# Tuning a helical minibinder against a Brevundimonas DUF2267 protein

The binder covers a mostly helical stretch of its target, a DUF2267 domain-containing protein from Brevundimonas. Leucines, a phenylalanine, a methionine and a valine make much of this surface oily, with glycines and prolines interspersed and a few charged residues nearby.

Target sequence (possibly one domain of the protein): MIARDSMLQDLTFDDLTVLSAGDSGLSQDQARVALTGALGLLDRHAARETVVALFDAVPGAEAAARSEGAARSKRGLFGGLIAGAGGLSGKAVAEAMGLLDQLEDVGVSKADLKRLLPAARDRVRALTGRDVLGEAVRSVPGVGPLLGDA

Starting binder, 65 residues: SEESEEDEEIEELREEIEAIDRFLRYLERFIKEAGGNEENRRIYLKVYNYLKEMKKKLEEKLASL

Modelled complex:
Amino acid sequence: MIARDSMLQDLTFDDLTVLSAGDSGLSQDQARVALTGALGLLDRHAARETVVALFDAVPGAEAAARSEGAARSKRGLFGGLIAGAGGLSGKAVAEAMGLLDQLEDVGVSKADLKRLLPAARDRVRALTGRDVLGEAVRSVPGVGPLLGDA
Amino acid sequence: SEESEEDEEIEELREEIEAIDRFLRYLERFIKEAGGNEENRRIYLKVYNYLKEMKKKLEEKLASL
Repeated sequence: MIARDSMLQDLTFDDLTVLSAGDSGLSQDQARVALTGALGLLDRHAARETVVALFDAVPGAEAAARSEGAARSKRGLFGGLIAGAGGLSGKAVAEAMGLLDQLEDVGVSKADLKRLLPAARDRVRALTGRDVLGEAVRSVPGVGPLLGDA
Repeated sequence: SEESEEDEEIEELREEIEAIDRFLRYLERFIKEAGGNEENRRIYLKVYNYLKEMKKKLEEKLASL
């Protein structure tokens, strides 16, 4: 707390990526892909208050969430799955599974996410005093366990 | 050509079926692990049942090619 206040240190999305990659044993590129995809999913489905708080707390997170890398999968399966899953909760779960599938392509397993997401949450909480990333994840029914957050 | 287009369609169907199988395995695990979290369990079952129906339709289409 004291050191943070005296240094005027912000936790940018780039900082979060680097730190959480180190915490989880992933490369910086892997962590960026995973966190970017997760932010996109949260921007689309999480409770609006939690998303606003998260983007306010982490400079650069909003831009990442709306980048091409954050877009949901456009494979035929996910287009049909989203249309047929029913309800907002089913759509969010379907998109989370699509993200898991995409992350496997870049070498990020579900086990890696179980380390990455808690590490990112800890970093955001430590610097901001509030678990805004965790709040956003928990606001989407069914999504936390798929992203490795308990 | 018609043969080339059919081969591409077959490959796409196989890839979609494989993805569904991965997702079904994930959901089976999460349904078991949901325990007393009734909301999560209900959501996972809805998506699970949808995927089973989708897989069936894709397998029927693949068999017709």

All structures and outcomes here come from prediction, and none has been measured.

At the start, the binder's first helix lays Ile20, Phe23, Leu27 and Phe30 along a track running from the target's Leu77 past Met97 to Leu146. Its second helix reaches from the target's Pro141 and Gly142, across Val93, to Leu81 and Leu77. Each round applies one or more swaps to the best design so far, the incumbent. Swaps always refer to binder residues.

## Round 1: Phe23Asn

With Phe23Asn, the modelled interface deteriorates. The original ring lies against the target's Leu77, Phe78, Met97 and Asp101, a largely hydrophobic patch. The variant cannot be placed reliably, so there are no new contacts to read. Most likely a small, polar amide is a poor substitute for the ring on that surface. Phe23 stays.

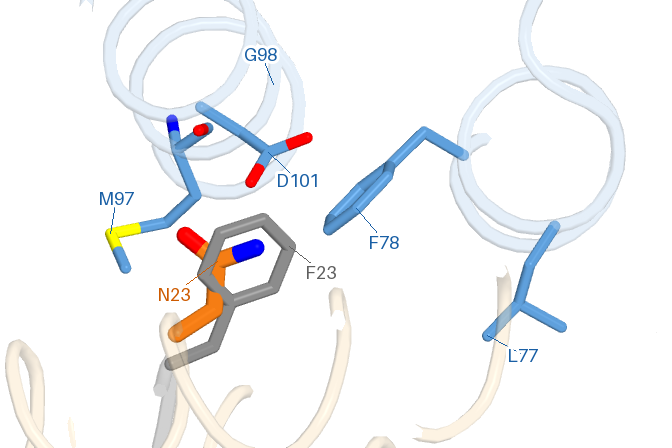
Phe23Asn near the target's Leu77, Phe78, Met97 and Asp101, with the old side chain gray, the new one orange and target residues blue. Each close-up shows one of several predicted models, with close polar atoms joined by dashes; the discussion ignores those that don't recur across predictions.

## Round 2: Phe30Glu

Phe30Glu leaves the prediction about level. The phenylalanine rests on the target's Lys110, Pro145 and Leu146. Glutamate keeps Pro145, gives up Leu146 and forms a salt bridge with Lys110, while the binder's Glu16 loses its hydrogen bond to the backbone of target Leu77. Gains and losses may cancel, or this position may simply matter little. The starting design remains the incumbent.

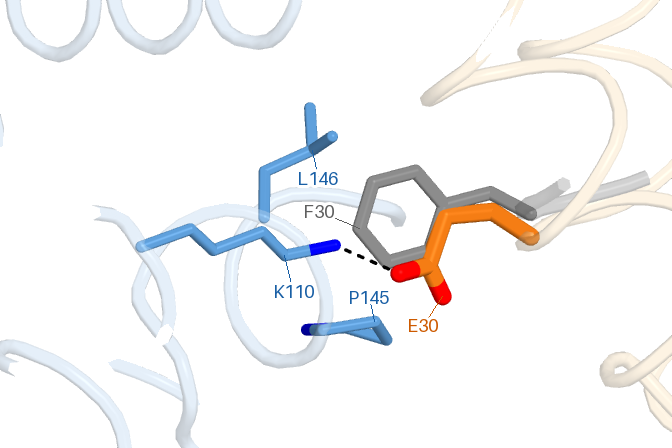
Phe30Glu beside the target's Lys110, Pro145 and Leu146.

## Round 3: Leu51Trp

The Leu51Trp variant comes out behind in the prediction. Leucine sits against the target's Leu81, and with tryptophan there is no trustworthy model of the complex. Both side chains are hydrophobic, so shape is the likelier problem: a broad, rigid indole may not fit where leucine does. The swap is dropped.

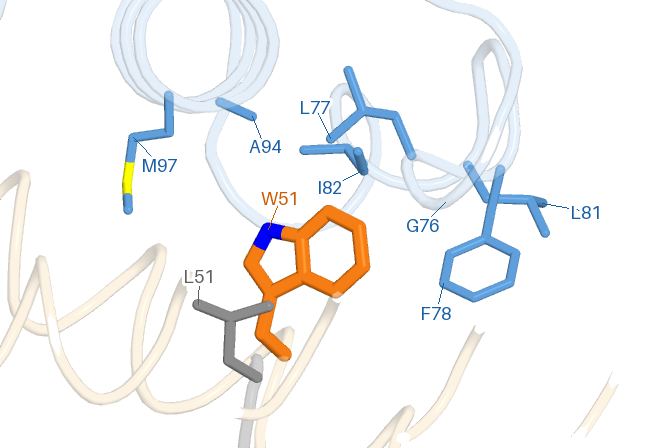
Leu51Trp with nearby target residues including Leu77, Leu81, Ile82 and Met97.

## Round 4: Leu27Ile

Leu27Ile makes little difference to the modelled interface. Either isomer touches the target's Met97, which suggests that this contact tolerates a change in branching. Elsewhere, binder Arg22 ends up near the similarly charged target Arg75, and binder Glu16 loses its bond to the Leu77 backbone, with no evident net cost. Leu27 is retained.

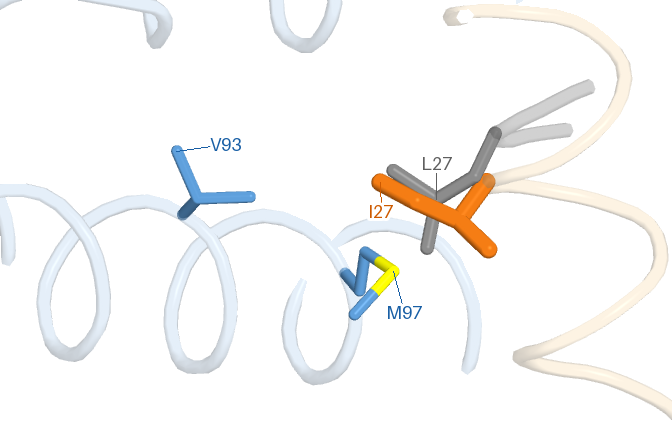
Leu27Ile next to the target's Val93 and Met97.

## Round 5: Leu27Glu, Phe30Tyr, Val47Ile and Met54Asn

Leu27Glu, Phe30Tyr, Val47Ile and Met54Asn together come out far behind in the prediction, and the binder's position becomes uncertain. In the incumbent, Leu27 meets the target's Met97, Phe30 its Lys110, Pro145 and Leu146, Val47 its Gly90 and Val93, and Met54 its Leu77 and Leu81.

Putting polar groups at 27 and 54, where the partners are hydrophobic, is the natural suspect. The four swaps cannot be separated, though, and none is kept.

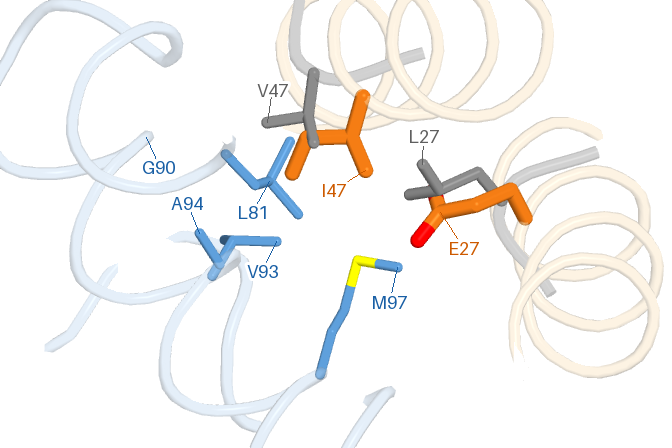
Val47Ile and Leu27Glu near the target's Leu81, Gly90, Val93 and Met97.

## Round 6: Asn40His

With Asn40His, the modelled interface improves. Asparagine offers only a hydrogen bond to the backbone of the target's Gly142. Histidine preserves that bond and also lies against Pro141, Gly142 and Pro145. A flat ring plausibly suits this spot, since prolines offer nonpolar faces and glycine leaves the backbone accessible.

The binder's Tyr26 also gains contact with target Leu146, including a backbone hydrogen bond, so some of the benefit may be indirect. The Glu16 and Arg22 changes from round 4 recur. This design becomes the incumbent.

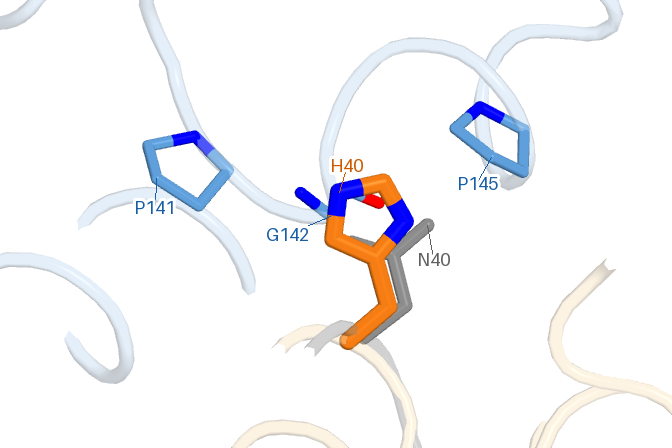
Asn40His at the target's Pro141, Gly142 and Pro145.

## Round 7: Ala19Leu, Phe23Val, Glu39Met and Tyr44Trp

When Ala19Leu, Phe23Val, Glu39Met and Tyr44Trp go in together, the modelled interface deteriorates sharply. Leu19 reaches the target's Arg75, Leu77, Phe78 and Asp101, where alanine only grazed Arg75. Val23 keeps Phe78 and Met97 but loses Asp101, and Met39 has less contact with Pro141 than glutamate had. Trp44 retains the Gly142 hydrogen bond while trading Leu146 for Pro145.

The binder's Tyr26 also comes away from target Leu146. With so much shifting, no single swap can be blamed, and the incumbent stands.

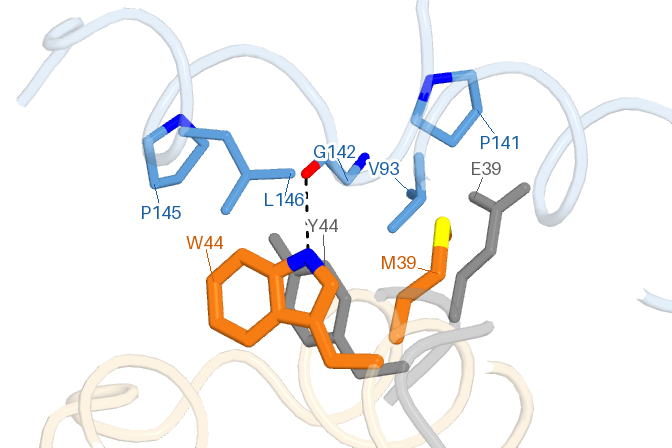
Tyr44Trp and Glu39Met near the target's Val93, Pro141, Gly142, Pro145 and Leu146.

## Round 8: Phe30Val

Phe30Val finishes roughly even with the incumbent in the prediction. The ring covers the target's Pro145 and Leu146, whereas valine only brushes Leu146. Since glutamate was tolerated here too, the aromatic contact seems to contribute little. Nothing is carried forward.

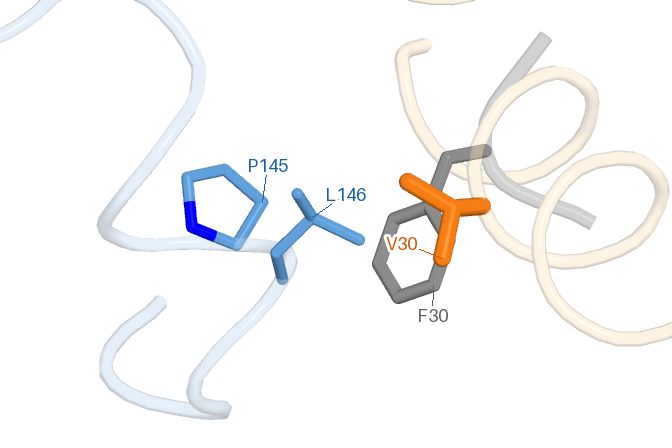
Phe30Val beside the target's Pro145 and Leu146.

## Round 9: Ala19Leu

On its own, Ala19Leu comes out ahead in the prediction. Alanine hardly reaches the target's Arg75, but leucine spans Arg75, Leu77, Phe78 and Asp101. It probably fills unused space, extending the hydrophobic contact beside the binder's Phe23. Binder Arg22 also no longer sits close to target Arg75.

The same swap was part of round 7, so that setback presumably came from the other swaps or from the combination. The incumbent now carries Leu19 and His40.

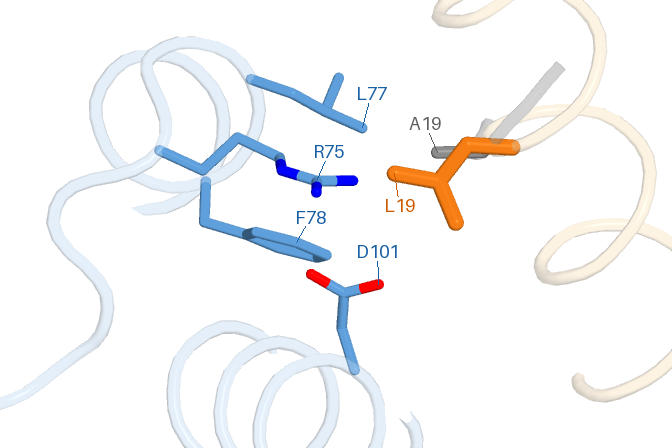
Ala19Leu among the target's Arg75, Leu77, Phe78 and Asp101.

## Round 10: Leu19Met, His40Gln, Lys46Arg and Leu51Lys

The set Leu19Met, His40Gln, Lys46Arg and Leu51Lys lands far behind in the prediction, with no dependable placement on the target. It alters both residues gained so far, as well as Lys46, which only skims the target's Ala85. It also puts a charge where Leu51 meets the target's Leu81. That last change looks the most costly chemically, but it is not tested alone. All four are discarded.

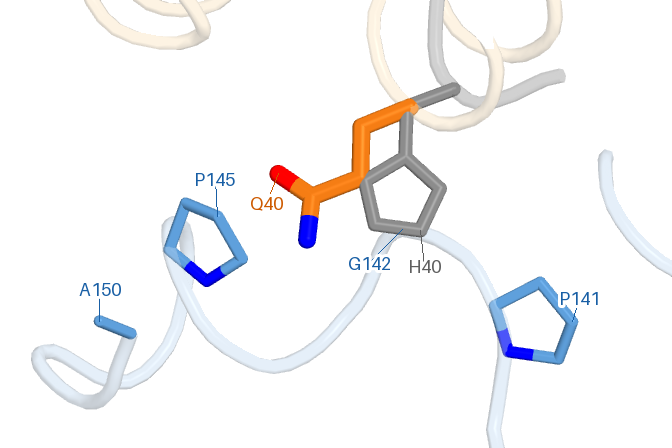
His40Gln near the target's Pro141, Gly142 and Pro145.

## Round 11: Arg22Lys

The modelled interface deteriorates with Arg22Lys. In the incumbent, Arg22 has no consistent partner, while lysine forms salt bridges with the target's Asp101 and Glu104.

That looks attractive, but other contacts shift. Binder Phe23 loses target Leu100, and binder Tyr26 exchanges its Lys110 contact and Leu146 backbone bond for a hydrogen bond to Glu104. Exposed salt bridges often yield little because they compete with water, and these may not repay the rearrangement. Arg22 stays.

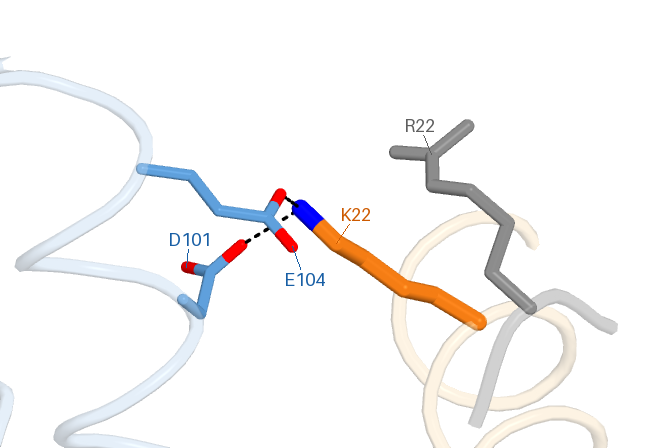
Arg22Lys facing the target's Asp101 and Glu104.

## Round 12: Glu8Arg, Phe23Asn, Lys46Asn and Met54Lys

Combining Glu8Arg, Phe23Asn, Lys46Asn and Met54Lys makes the modelled interface deteriorate badly. Position 8 has no lasting target contact either way, and position 46 remains marginal. Asn23 hydrogen-bonds to the target's Asp101 and touches Leu77, Phe78 and Met97, but loses Leu100. Lys54 keeps only Leu77, where methionine also covered Gly80 and Leu81.

Binder Leu19 loses target Arg75 and Phe78 as well. Phe23Asn already hurt alone, making it a likely contributor, though Met54Lys may add to the damage. The incumbent is unchanged.

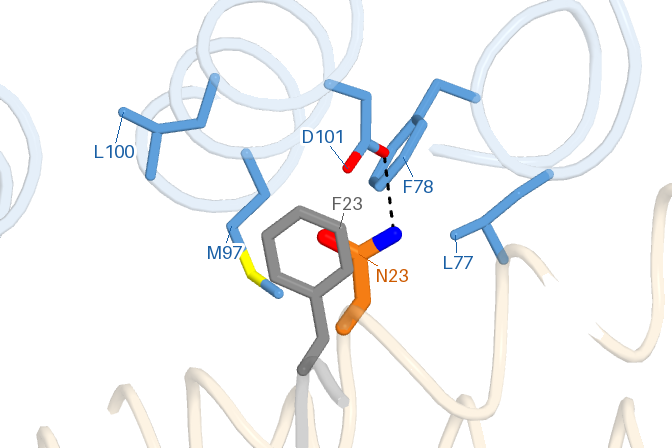
Phe23Asn among the target's Leu77, Phe78, Met97, Leu100 and Asp101.

## Round 13: Lys46Gln

Lys46Gln comes out behind in the prediction. Lysine lightly touches the target's Ala85 and glutamine lightly touches Gly86, so the local contacts do not explain the result. Farther away, binder Tyr26 loses target Leu100 and Leu146, while binder Arg22 gains a salt bridge to Asp101. Whether those shifts are responsible is unclear. Lys46 is kept.

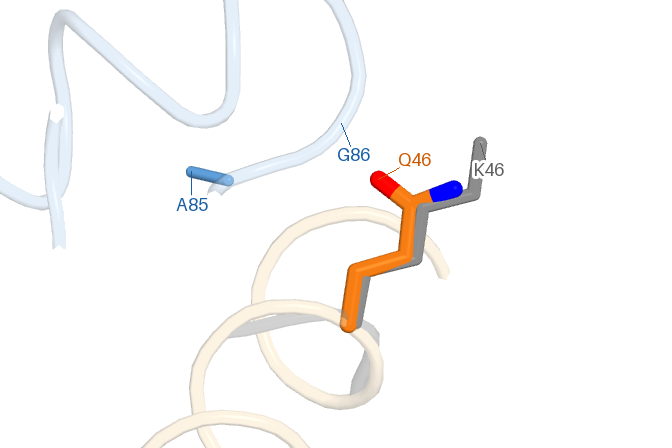
Lys46Gln beside the target's Ala85 and Gly86.

## Round 14: Glu16Asp, Tyr26Asp, Phe30Leu and Tyr50Ala

With Glu16Asp, Tyr26Asp, Phe30Leu and Tyr50Ala, the modelled interface improves. Asp16 keeps the contact with the target's Leu77 and adds a salt bridge to Arg75. Asp26 gives up tyrosine's contacts with Leu100 and Leu146 and forms a salt bridge with Lys110. Leu30 covers Pro145 and Leu146 as phenylalanine did. Ala50 only grazes the area around Leu81 and Gly84 where tyrosine rested.

Elsewhere, binder Leu51 gains target Met97. Against that, binder Arg29 comes near the positive Lys110, and binder Leu19, Phe23 and Tyr44 lose Arg75, Asp101 and Val93 respectively. Better charge pairing and a closer fit after removing bulky rings are both plausible explanations, but no swap is isolated. All four enter the incumbent.

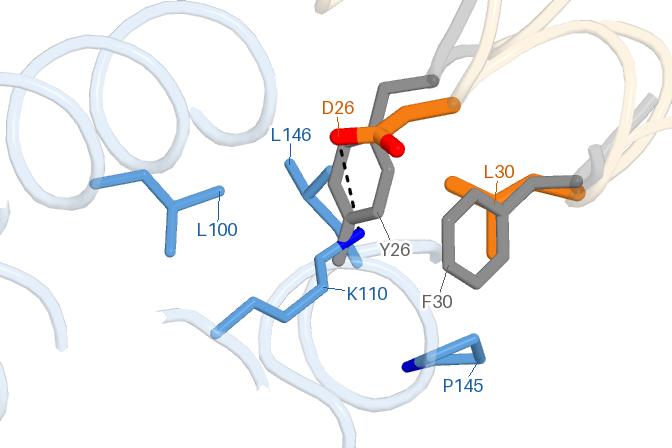
Tyr26Asp and Phe30Leu near the target's Leu100, Lys110, Pro145 and Leu146.

## Round 15: His40Leu

The prediction holds about steady with His40Leu. Leucine loses the hydrogen bond to the target's Gly142 and the contact with Pro145, and only skims Pro141 and Gly142. Binder Glu39 and Ile43 also lose target Pro141 and Val93 respectively. The contacts do not explain why this costs so little, but histidine's hydrogen bond appears dispensable in this background. His40 remains.

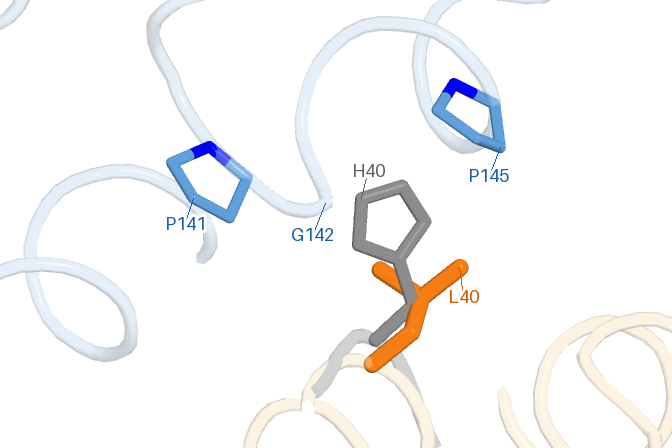
His40Leu at the target's Pro141, Gly142 and Pro145.

## Round 16: Ile43Asp

Ile43Asp comes out a long way behind in the prediction. Isoleucine nestles among the target's Ser89, Val93 and Pro141, while aspartate is left with just a hydrogen bond to Ser89. That bond probably cannot make up for losing the nonpolar contact and partly shielding a carboxylate from water. Ile43 stays.

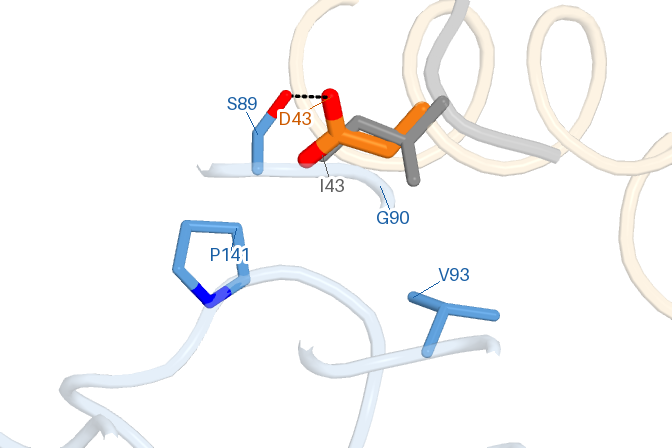
Ile43Asp among the target's Ser89, Gly90, Val93 and Pro141.

## Round 17: Leu19Lys

Under Leu19Lys, the modelled interface deteriorates. Lysine still touches the target's Leu77 and forms a salt bridge with Asp101, but it loses leucine's contact with Phe78. Binder Val47 also loses target Met97. Leucine has now beaten both alanine and lysine, which suggests that the site rewards hydrophobic bulk reaching Phe78 more than charge pairing. Leu19 is retained.

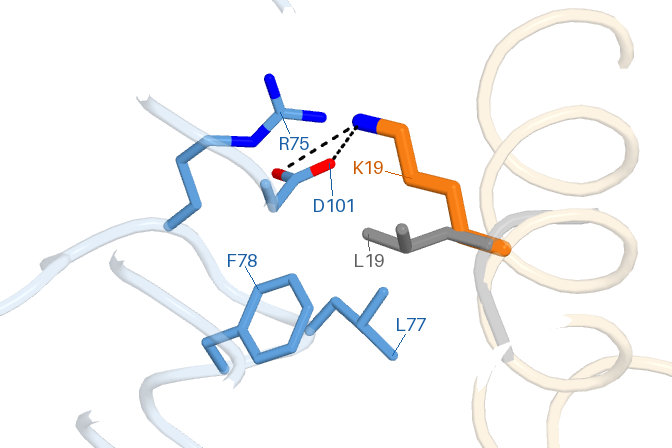
Leu19Lys near the target's Arg75, Leu77, Phe78 and Asp101.

## Round 18: Lys46Asn

Lys46Asn leaves the modelled interface essentially unchanged. Both side chains make only glancing contact with the target's Ala85 and Gly86. Asparagine also removes the positive charge, so charge loss alone is an unconvincing explanation for glutamine's result in round 13, although the incumbent differed then. The swap is not adopted.

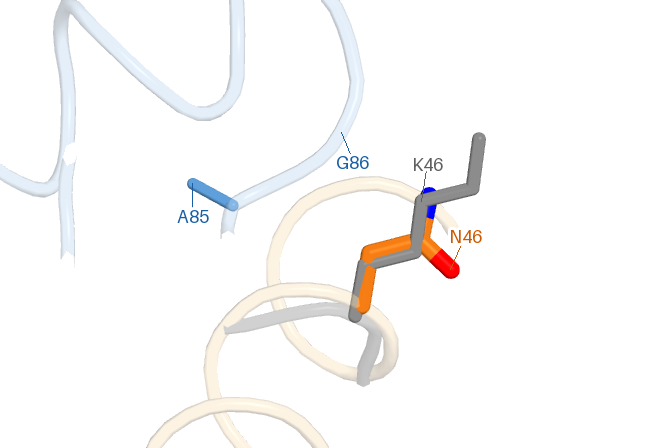
Lys46Asn beside the target's Ala85 and Gly86.

## The resulting design

The best design overall is the one from round 14, carrying Glu16Asp, Ala19Leu, Tyr26Asp, Phe30Leu, Asn40His and Tyr50Ala. It comes out far ahead of the start in the prediction, and its interface is modelled with confidence.

Final sequence: SEESEEDEEIEELREDIELIDRFLRDLERLIKEAGGNEEHRRIYLKVYNALKEMKKKLEEKLASL

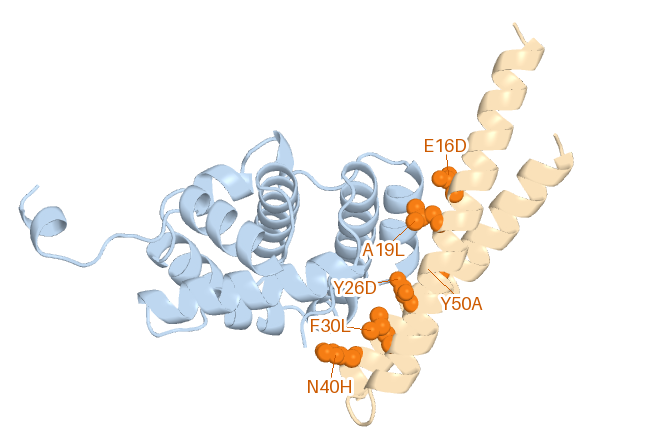
The final complex, with the target pale blue, the binder pale orange and side chains that differ from the start as orange spheres.

## What this target wants from a binder

The predictions favor a hydrophobic core drawn from both binder helices. Single swaps support leucine at 19 against the target's Leu77 and Phe78, phenylalanine at 23 against Phe78, Met97 and Leu100, isoleucine at 43 against Val93 and Pro141, and leucine rather than tryptophan at 51 against Leu81. The binder's Ile20, Val47 and Met54 complete this surface, though none was varied alone, and position 27 accepts leucine or isoleucine.

Around that core, the best model has binder His40 and Tyr44 bonding to the backbone of target Gly142. Histidine beats asparagine at 40, but leucine does about as well in the later design. Binder aspartates at 16 and 26 pair with the target's Arg75 and Lys110, and are favored only as part of a set with Leu30 and Ala50. Position 30 is permissive, while 46 gives mixed results despite little contact.

The predictions argue against polar or charged replacements at 19, 23 and 43, a bulky ring at 51, and lysine at 22. A new salt bridge or hydrogen bond does not compensate, in these models, for giving up hydrophobic contact in the core.